# Fitting a minibinder to a strand edge of (R)-specific enoyl-CoA hydratase

An exposed β-strand edge poses two chemical problems: its backbone needs hydrogen-bond partners, and the surrounding side chains, some greasy and some charged, need compatible neighbours. Bacterial (R)-specific enoyl-CoA hydratase presented such a site to a 71-residue minibinder. All structures and binding effects described here were computed and would need experimental confirmation.

Target sequence: MTVAAATSWRKLPSFSNFQIGRKHTIARTFTESEVDAFGYLSGDLNPLHMDDEFASHSPFGRRVVHGLLTAAVVSRVHTELTGPGFACVGQELRFLKPVFIGDRITVEVTIVGKKEAKRILIMDTIVRKQRGEAVLSGLSAFKHLRLK

Starting binder: SEERRKEYKRRMKALIKELYEELANPNLTEEEKAERVRRYFLLMIDLNMEFDIMFAIIIIRDGSGLQITIQ

Computed backbone of the complex, before any changes:
Amino acid sequence: MTVAAATSWRKLPSFSNFQIGRKHTIARTFTESEVDAFGYLSGDLNPLHMDDEFASHSPFGRRVVHGLLTAAVVSRVHTELTGPGFACVGQELRFLKPVFIGDRITVEVTIVGKKEAKRILIMDTIVRKQRGEAVLSGLSAFKHLRLK
Amino acid sequence: SEERRKEYKRRMKALIKELYEELANPNLTEEEKAERVRRYFLLMIDLNMEFDIMFAIIIIRDGSGLQITIQ
Repeated sequence: MTVAAATSWRKLPSFSNFQIGRKHTIARTFTESEVDAFGYLSGDLNPLHMDDEFASHSPFGRRVVHGLLTAAVVSRVHTELTGPGFACVGQELRFLKPVFIGDRITVEVTIVGKKEAKRILIMDTIVRKQRGEAVLSGLSAFKHLRLK
Repeated sequence: SEERRKEYKRRMKALIKELYEELANPNLTEEEKAERVRRYFLLMIDLNMEFDIMFAIIIIRDGSGLQITIQ
């Protein structure tokens, strides 16, 4: 495998390749170490996220995954769906339920609209726990870039 | 231009104000409120595109809270 084959982004897909109804799904289980790493990376060291004992006395009863860590998986799904060549121009997020360490979530993103003139994809997001409970929903807008 | 930027800001402020007014309606269900937020999100995207603005529109809701950031 050449380096060129591993980094083929110079031949970006055309906007027309992205049809309404196209979807991509990722499953994740968040570990204690991943939440710890995100806390230290982001600086959000709130003991609700970082400390089992503190969280056990909270209304949640357990450590809660940072909402933005869950949203980072949504960002991964966007990238995997579009490939390189798009930029986020909007994100609407609704945080519906907590995600706990050990929960298995599925993140599903679906193209639900296209704005042809400005080359915008409108995408719908739903994130569910293993029993089907929705924990995050959203709508996003991604613009197809023209590279020189 | 400065005039174009002033017009954009005025229209975006009006959209945001309208959304807050819609969400203040006591007759809306939570599902209806969510649909209003999605509608105004798309209107804000349209406005940014009309003015060739690449700043991302970020809307976050958790429970009854709403936060709108343009960046």

Binder Ile57, Ile59 and Arg61 paired with the target strand from Val89 to Phe95, while the binder's second helix laid Phe41, Leu42 and Ile45 across the adjoining sheet. Each trial was compared with the reference, the best design so far, initially this one. All changes were to the binder.

## Trial 1: Ala34→Leu + Ile59→Asn

Following Ala34→Leu + Ile59→Asn, predicted binding was far worse, and the reference stayed. Ala34 had rested against target Arg94, and Ile59 against target Glu92. The variant could not be placed reliably. Asparagine may have destabilized the pairing strand, or leucine may have crowded the arginine.

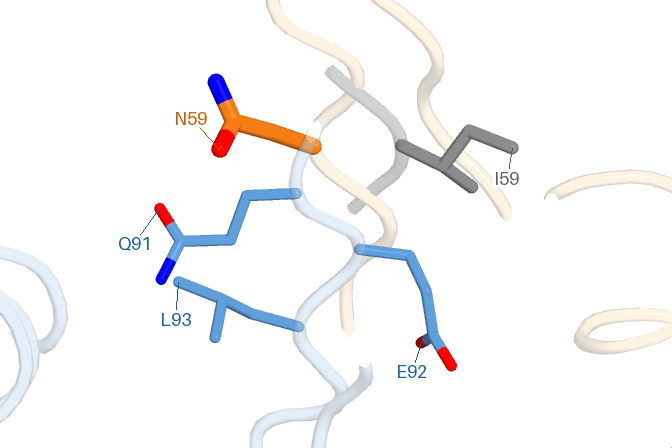
Ile59→Asn beside target Gln91, Glu92 and Leu93, with the old side chain gray, the new one orange and target residues blue. The close-ups each come from a single predicted structure, whose polar contacts are dashed; a bond that most other predictions lack is treated as absent in the text.

## Trial 2: Ile58→Thr + Ile60→Met + Arg61→Tyr

There was reason to expect stronger binding from Ile58→Thr + Ile60→Met + Arg61→Tyr, which became the reference. Met60 reached target Leu93 as well as Phe95. Tyr61 kept the backbone pairing, touched target Leu93 and hydrogen-bonded to Glu92, while position 58 still only grazed target Gln91. Fuller packing and removal of a positive charge beside target Arg94 may both have helped.

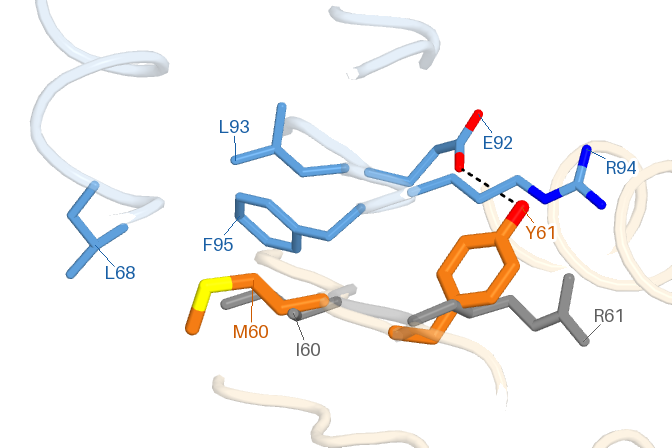
Arg61→Tyr and Ile60→Met with target Leu68 and Glu92 through Phe95.

## Trial 3: Lys6→Ala + Thr58→Val

Lys6→Ala + Thr58→Val made little difference to modelled binding and was not kept. Position 6 had no lasting target contact, and either residue at 58 merely brushed target Gln91.

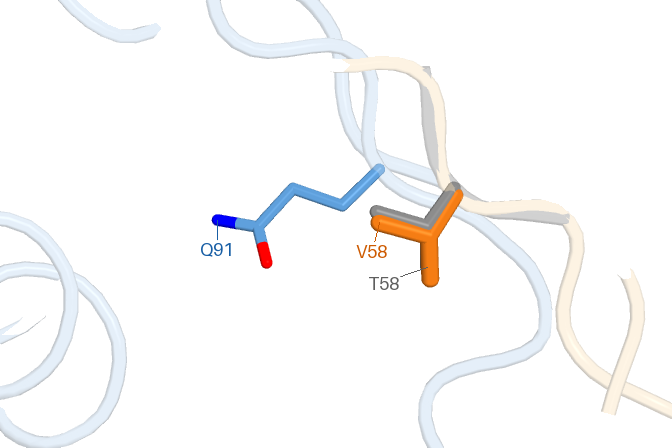
Thr58→Val beside target Gln91.

## Trial 4: Ala56→Gln + Ile57→Val + Asp62→Asn

In the mutant Ala56→Gln + Ile57→Val + Asp62→Asn, predicted binding was roughly preserved, and the reference stood. Positions 56 and 62 still touched target Val89 and Phe95, respectively. Valine, β-branched like isoleucine, maintained the strand pairing.

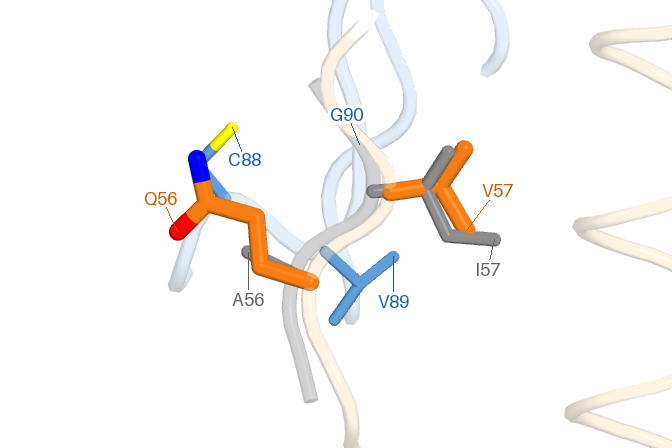
Ile57→Val and Ala56→Gln with target Cys88, Val89 and Gly90.

## Trial 5: Ile45→Asp + Met54→Val

With Ile45→Asp + Met54→Val, the binder was predicted to grip far worse and was discarded. Ile45 had covered target Val89 and Ala141, and Met54 had touched target Val89 and Lys143. No dependable complex emerged, but burying a carboxylate on that nonpolar patch would probably be costly.

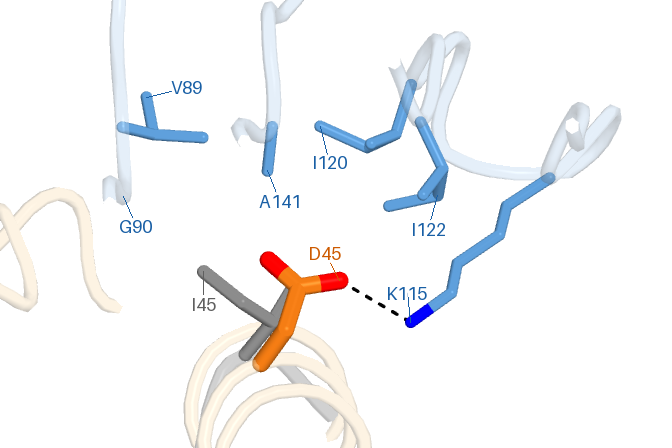
Ile45→Asp among target Val89, Lys115, Ile120, Ile122 and Ala141.

## Trial 6: Val37→Ile + Ile57→Lys + Ile59→Lys

Following Val37→Ile + Ile57→Lys + Ile59→Lys, computed binding fell far below that of the reference, which was retained. The binding geometry became uncertain. Both isoleucines had paired with the target strand, and lysines, charged and less inclined to form sheets, may have undermined that arrangement.

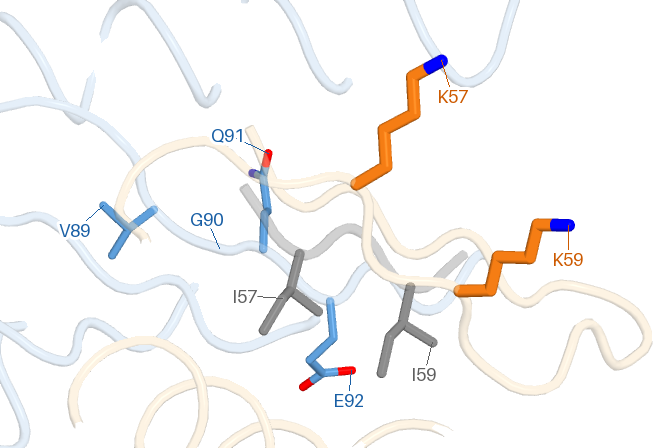
Ile57→Lys and Ile59→Lys, superimposed on the reference pose, beside target Val89 through Glu92.

## Trial 7: Ala34→Glu + Val37→Phe + Met60→Phe

Much weaker binding was expected from Ala34→Glu + Val37→Phe + Met60→Phe, which was dropped. The original residues had fitted against target Glu92 through Phe95. Every replacement was bulkier, suggesting crowding, though no trustworthy structure was available to show it.

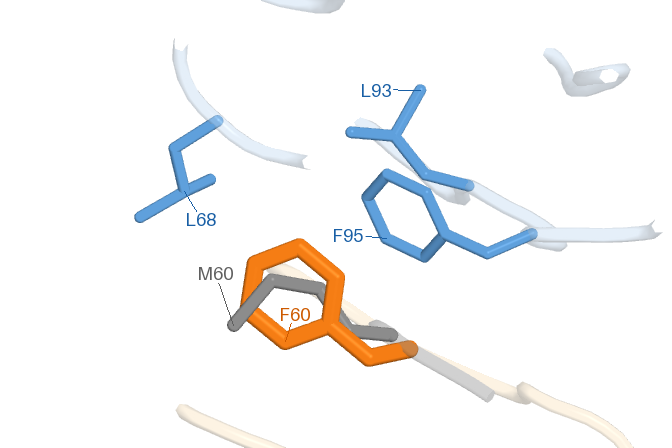
Met60→Phe with target Leu68, Leu93 and Phe95.

## Trial 8: Met49→Gln + Phe55→Lys

Met49→Gln + Phe55→Lys improved modelled binding and became the reference. Gln49 preserved methionine's contacts with target Lys118 and Ile120, lost that with Lys115 and added a hydrogen bond to Lys143, although binder Met54 lost its packing. An amide plausibly suited this lysine-rich rim. Position 55 only skimmed target Val89 before and after, but Lys55 may also have contributed.

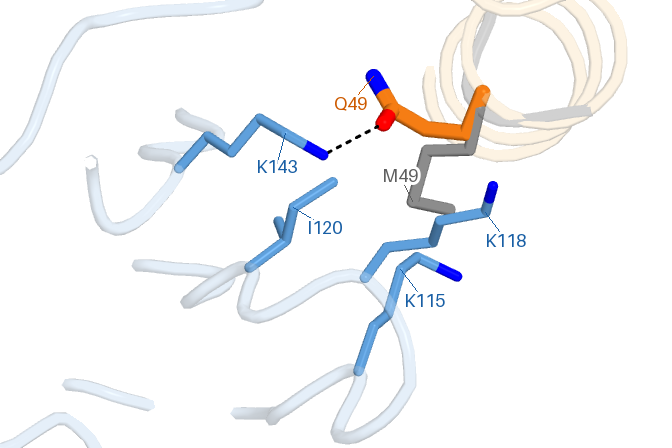
Met49→Gln among target Lys115, Lys118, Ile120 and Lys143.

## Trial 9: Glu30→Phe + Ala34→Ser + Asp52→Pro

In the mutant Glu30→Phe + Ala34→Ser + Asp52→Pro, predicted binding was diminished, so the reference stayed. Salt bridges from Glu30 to target Arg94 and from Asp52 to target Lys118 disappeared, and Ser34 scarcely met the arginine. New packing of Phe30 against target Leu96 apparently did not compensate.

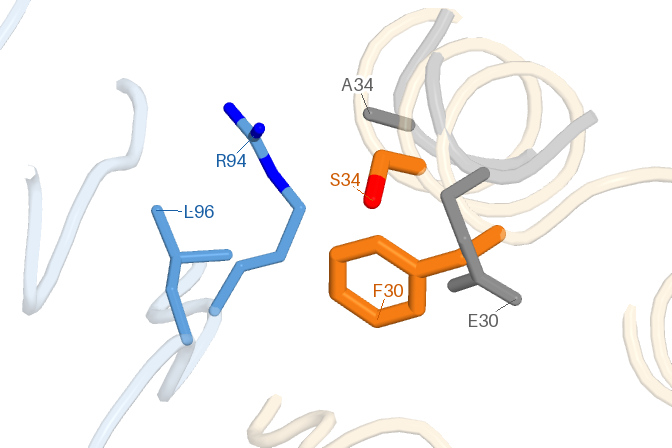
Glu30→Phe and Ala34→Ser beside target Arg94 and Leu96.

## Trial 10: Ile57→Val + Asp62→Phe

With Ile57→Val + Asp62→Phe, the computed grip was worse, and neither change was kept. Both positions retained their contacts, but Glu30 lost its backbone hydrogen bond to target Arg94, and Tyr61 its packing against target Leu93. Since Val57 had been tolerated in trial 4, the bulky Phe62 was the likelier cause.

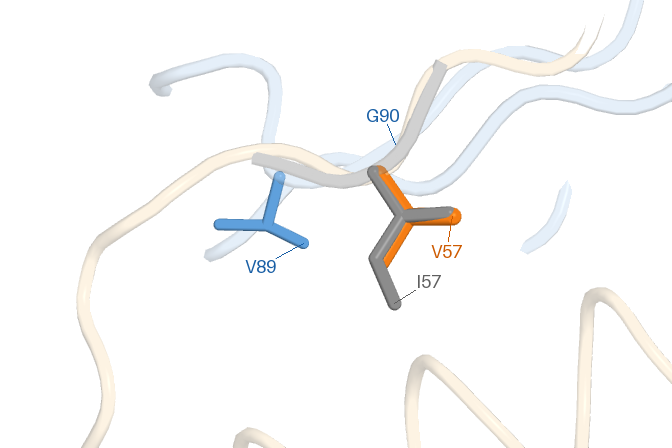
Ile57→Val beside target Val89 and Gly90.

## Trial 11: Glu22→Tyr + Glu30→Asp + Ala56→Gln

Following Glu22→Tyr + Glu30→Asp + Ala56→Gln, the target was predicted to be bound about as well as by the reference, which remained. Position 22 made no persistent contact. The shorter Asp30 kept the backbone hydrogen bond to target Arg94 without the salt bridge, while Gln56 additionally reached target Cys88.

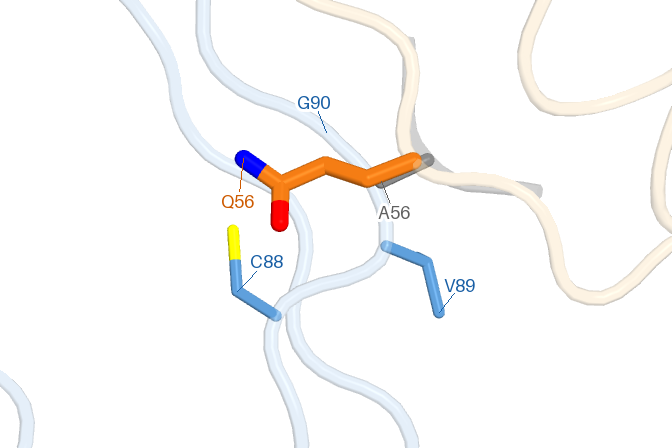
Ala56→Gln with target Cys88, Val89 and Gly90.

## Trial 12: Glu30→Asp + Ile57→Val

There was reason to expect little effect on binding from Glu30→Asp + Ile57→Val, which was not adopted. Val57 again held the strand pairing. Asp30 hardly touched target Arg94, but binder Glu31 took over the salt bridge, perhaps offsetting the loss.

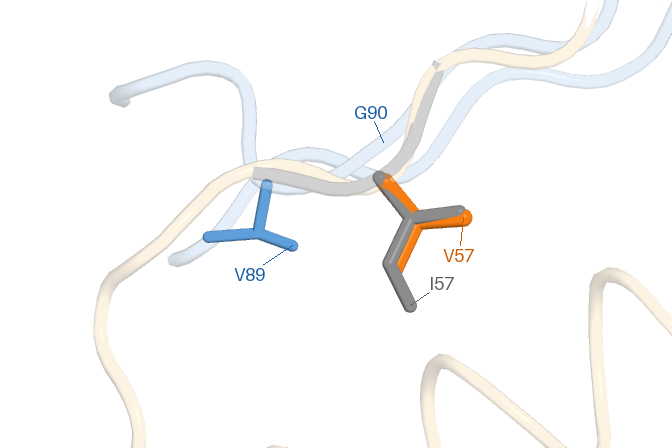
Ile57→Val next to target Val89 and Gly90.

## Trial 13: Glu22→Tyr + Asp62→Asn

Glu22→Tyr + Asp62→Asn left modelled binding about the same, and the reference stood. Tyr22 stayed outside the interface, and Asn62 lay against target Phe95 as aspartate had, suggesting that charge was dispensable there.

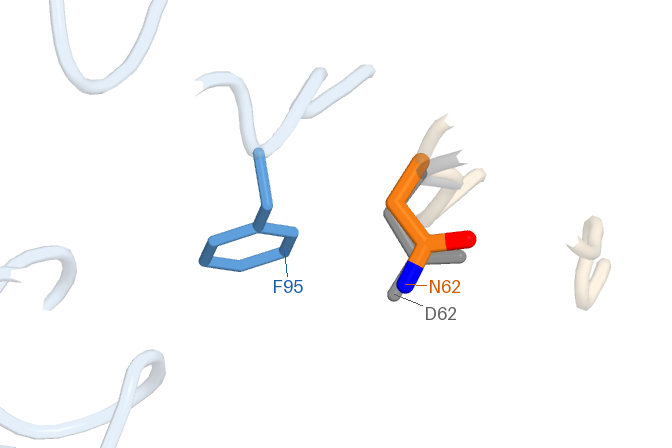
Asp62→Asn beside target Phe95.

## Trial 14: Gln49→Asn + Ile57→Met

The mutant Gln49→Asn + Ile57→Met had greatly diminished predicted binding and was set aside. One methylene shorter, Asn49 still touched target Lys118 but lost the hydrogen bonds to it and Lys143, along with the Ile120 contact. Reach probably mattered, although Met57, still paired but no longer β-branched, could have shared responsibility.

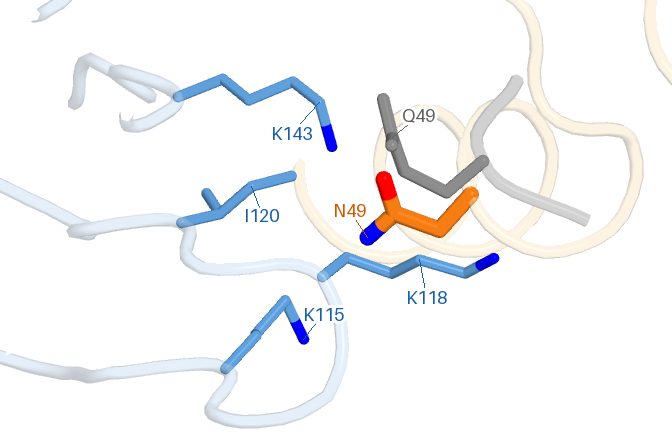
Gln49→Asn among target Lys115, Lys118, Ile120 and Lys143.

## Trial 15: Arg38→Met + Tyr61→Trp

With Arg38→Met + Tyr61→Trp, the binder was expected to grip about equally well, leaving the reference in place. Met38 leaned on target Leu139 as arginine had. Trp61 gave up packing against target Leu93 but kept the backbone pairing and Arg94 contact and hydrogen-bonded to Glu92, so either aromatic seemed acceptable.

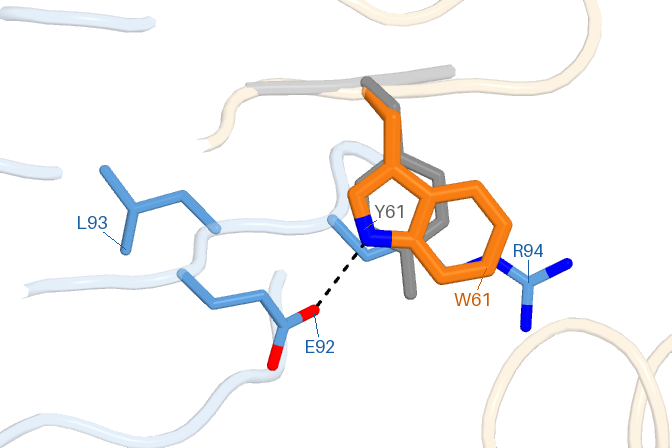
Tyr61→Trp with target Glu92, Leu93 and Arg94.

## Trial 16: Leu42→Tyr + Ile45→Glu

Following Leu42→Tyr + Ile45→Glu, predicted binding was far worse, and both changes were dropped. Tyr42 still covered target Ile122 and Leu139. Glu45 gained a salt bridge with target Lys115 but left Val89, and Gln49 lost its bond to target Lys143. As in trial 5, an acid seemed a poor substitute for hydrophobic packing, though tyrosine's bulk may also have hurt.

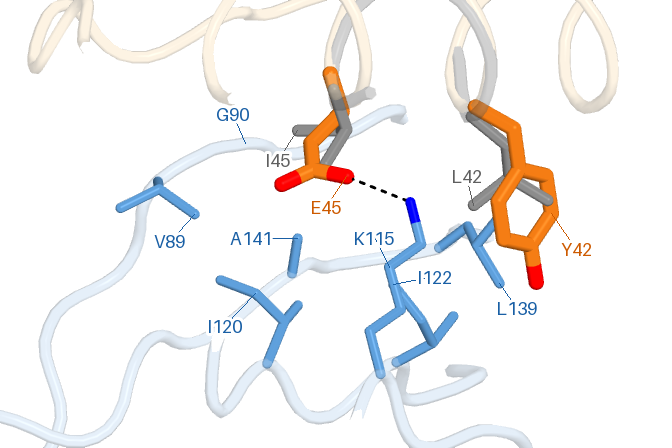
Ile45→Glu and Leu42→Tyr among target Val89, Lys115, Ile122, Leu139 and Ala141.

## Trial 17: Glu30→Tyr + Lys55→Val

Much weaker binding was expected from Glu30→Tyr + Lys55→Val, which was not kept. Tyr30 replaced the polar bonds to target Arg94 with packing, Val55 remained marginal, and Asp62 left target Phe95. Binder Glu31 and Arg38 gained salt bridges, however, so the contacts did not explain so large a loss.

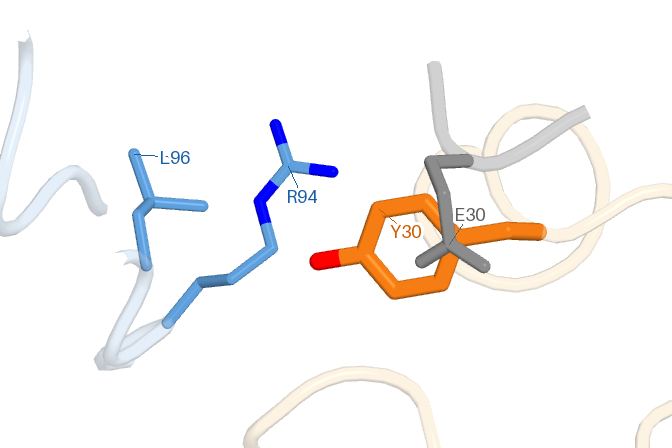
Glu30→Tyr beside target Arg94 and Leu96.

## Trial 18: Gln49→Ile + Ile59→Tyr

Gln49→Ile + Ile59→Tyr made modelled binding far worse and was rejected. Ile49 packed against the rim but lost the hydrogen bonds to target Lys118 and Lys143. Tyr59 stayed paired, yet binder Glu30 and Ala34 lost hold of target Arg94, possibly because the ring displaced their helix.

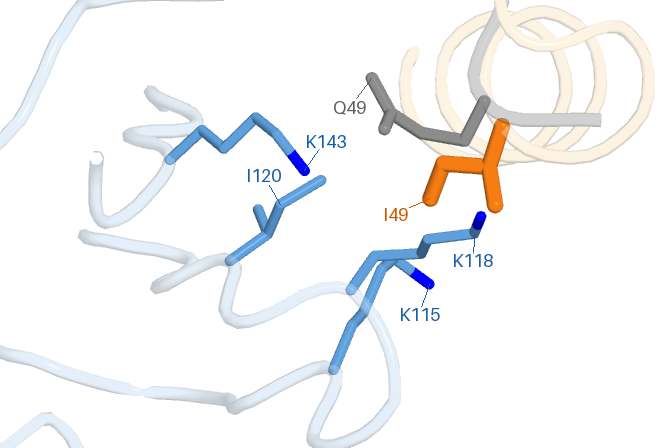
Gln49→Ile among target Lys115, Lys118, Ile120 and Lys143.

## What the target wants from a binder

The best design came from trial 8. It carried Met49→Gln + Phe55→Lys + Ile58→Thr + Ile60→Met + Arg61→Tyr and was predicted to bind better than the start.

Final binder: SEERRKEYKRRMKALIKELYEELANPNLTEEEKAERVRRYFLLMIDLNQEFDIMKAITIMYDGSGLQITIQ

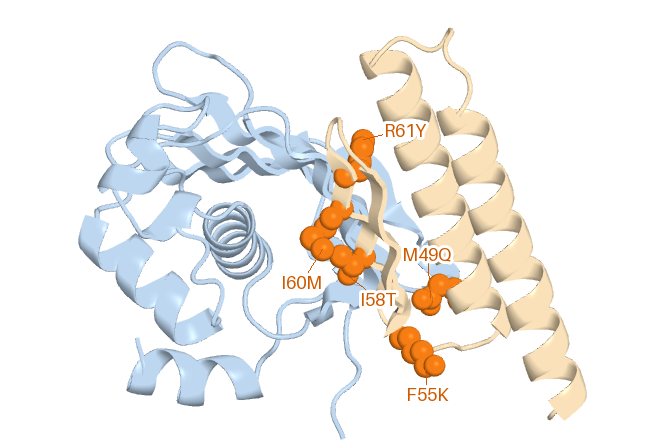
The final complex, with the target pale blue, the binder pale orange and side chains that differ from the start as orange spheres.

The predictions favored a binder strand paired through positions 57, 59 and 61, with isoleucine or valine at 57, isoleucine at 59, methionine at 60 and tyrosine or tryptophan at 61. On the helix, they favored hydrophobic Leu42 and Ile45 beside the broadly packed Phe41, which was never varied. Polar residues framed this core: an acid near position 30 for target Arg94, Asp46 and Asp52 for target Lys115 and Lys118, and a glutamine at 49 long enough to reach target Lys143.

The predictions disfavored designs with acids at 45, lysine or asparagine replacing the paired isoleucines, shorter side chains at 49, aromatics at 30, 59 or 62, or added bulk at 34. Because changes always came in groups, each of these preferences remains an inference.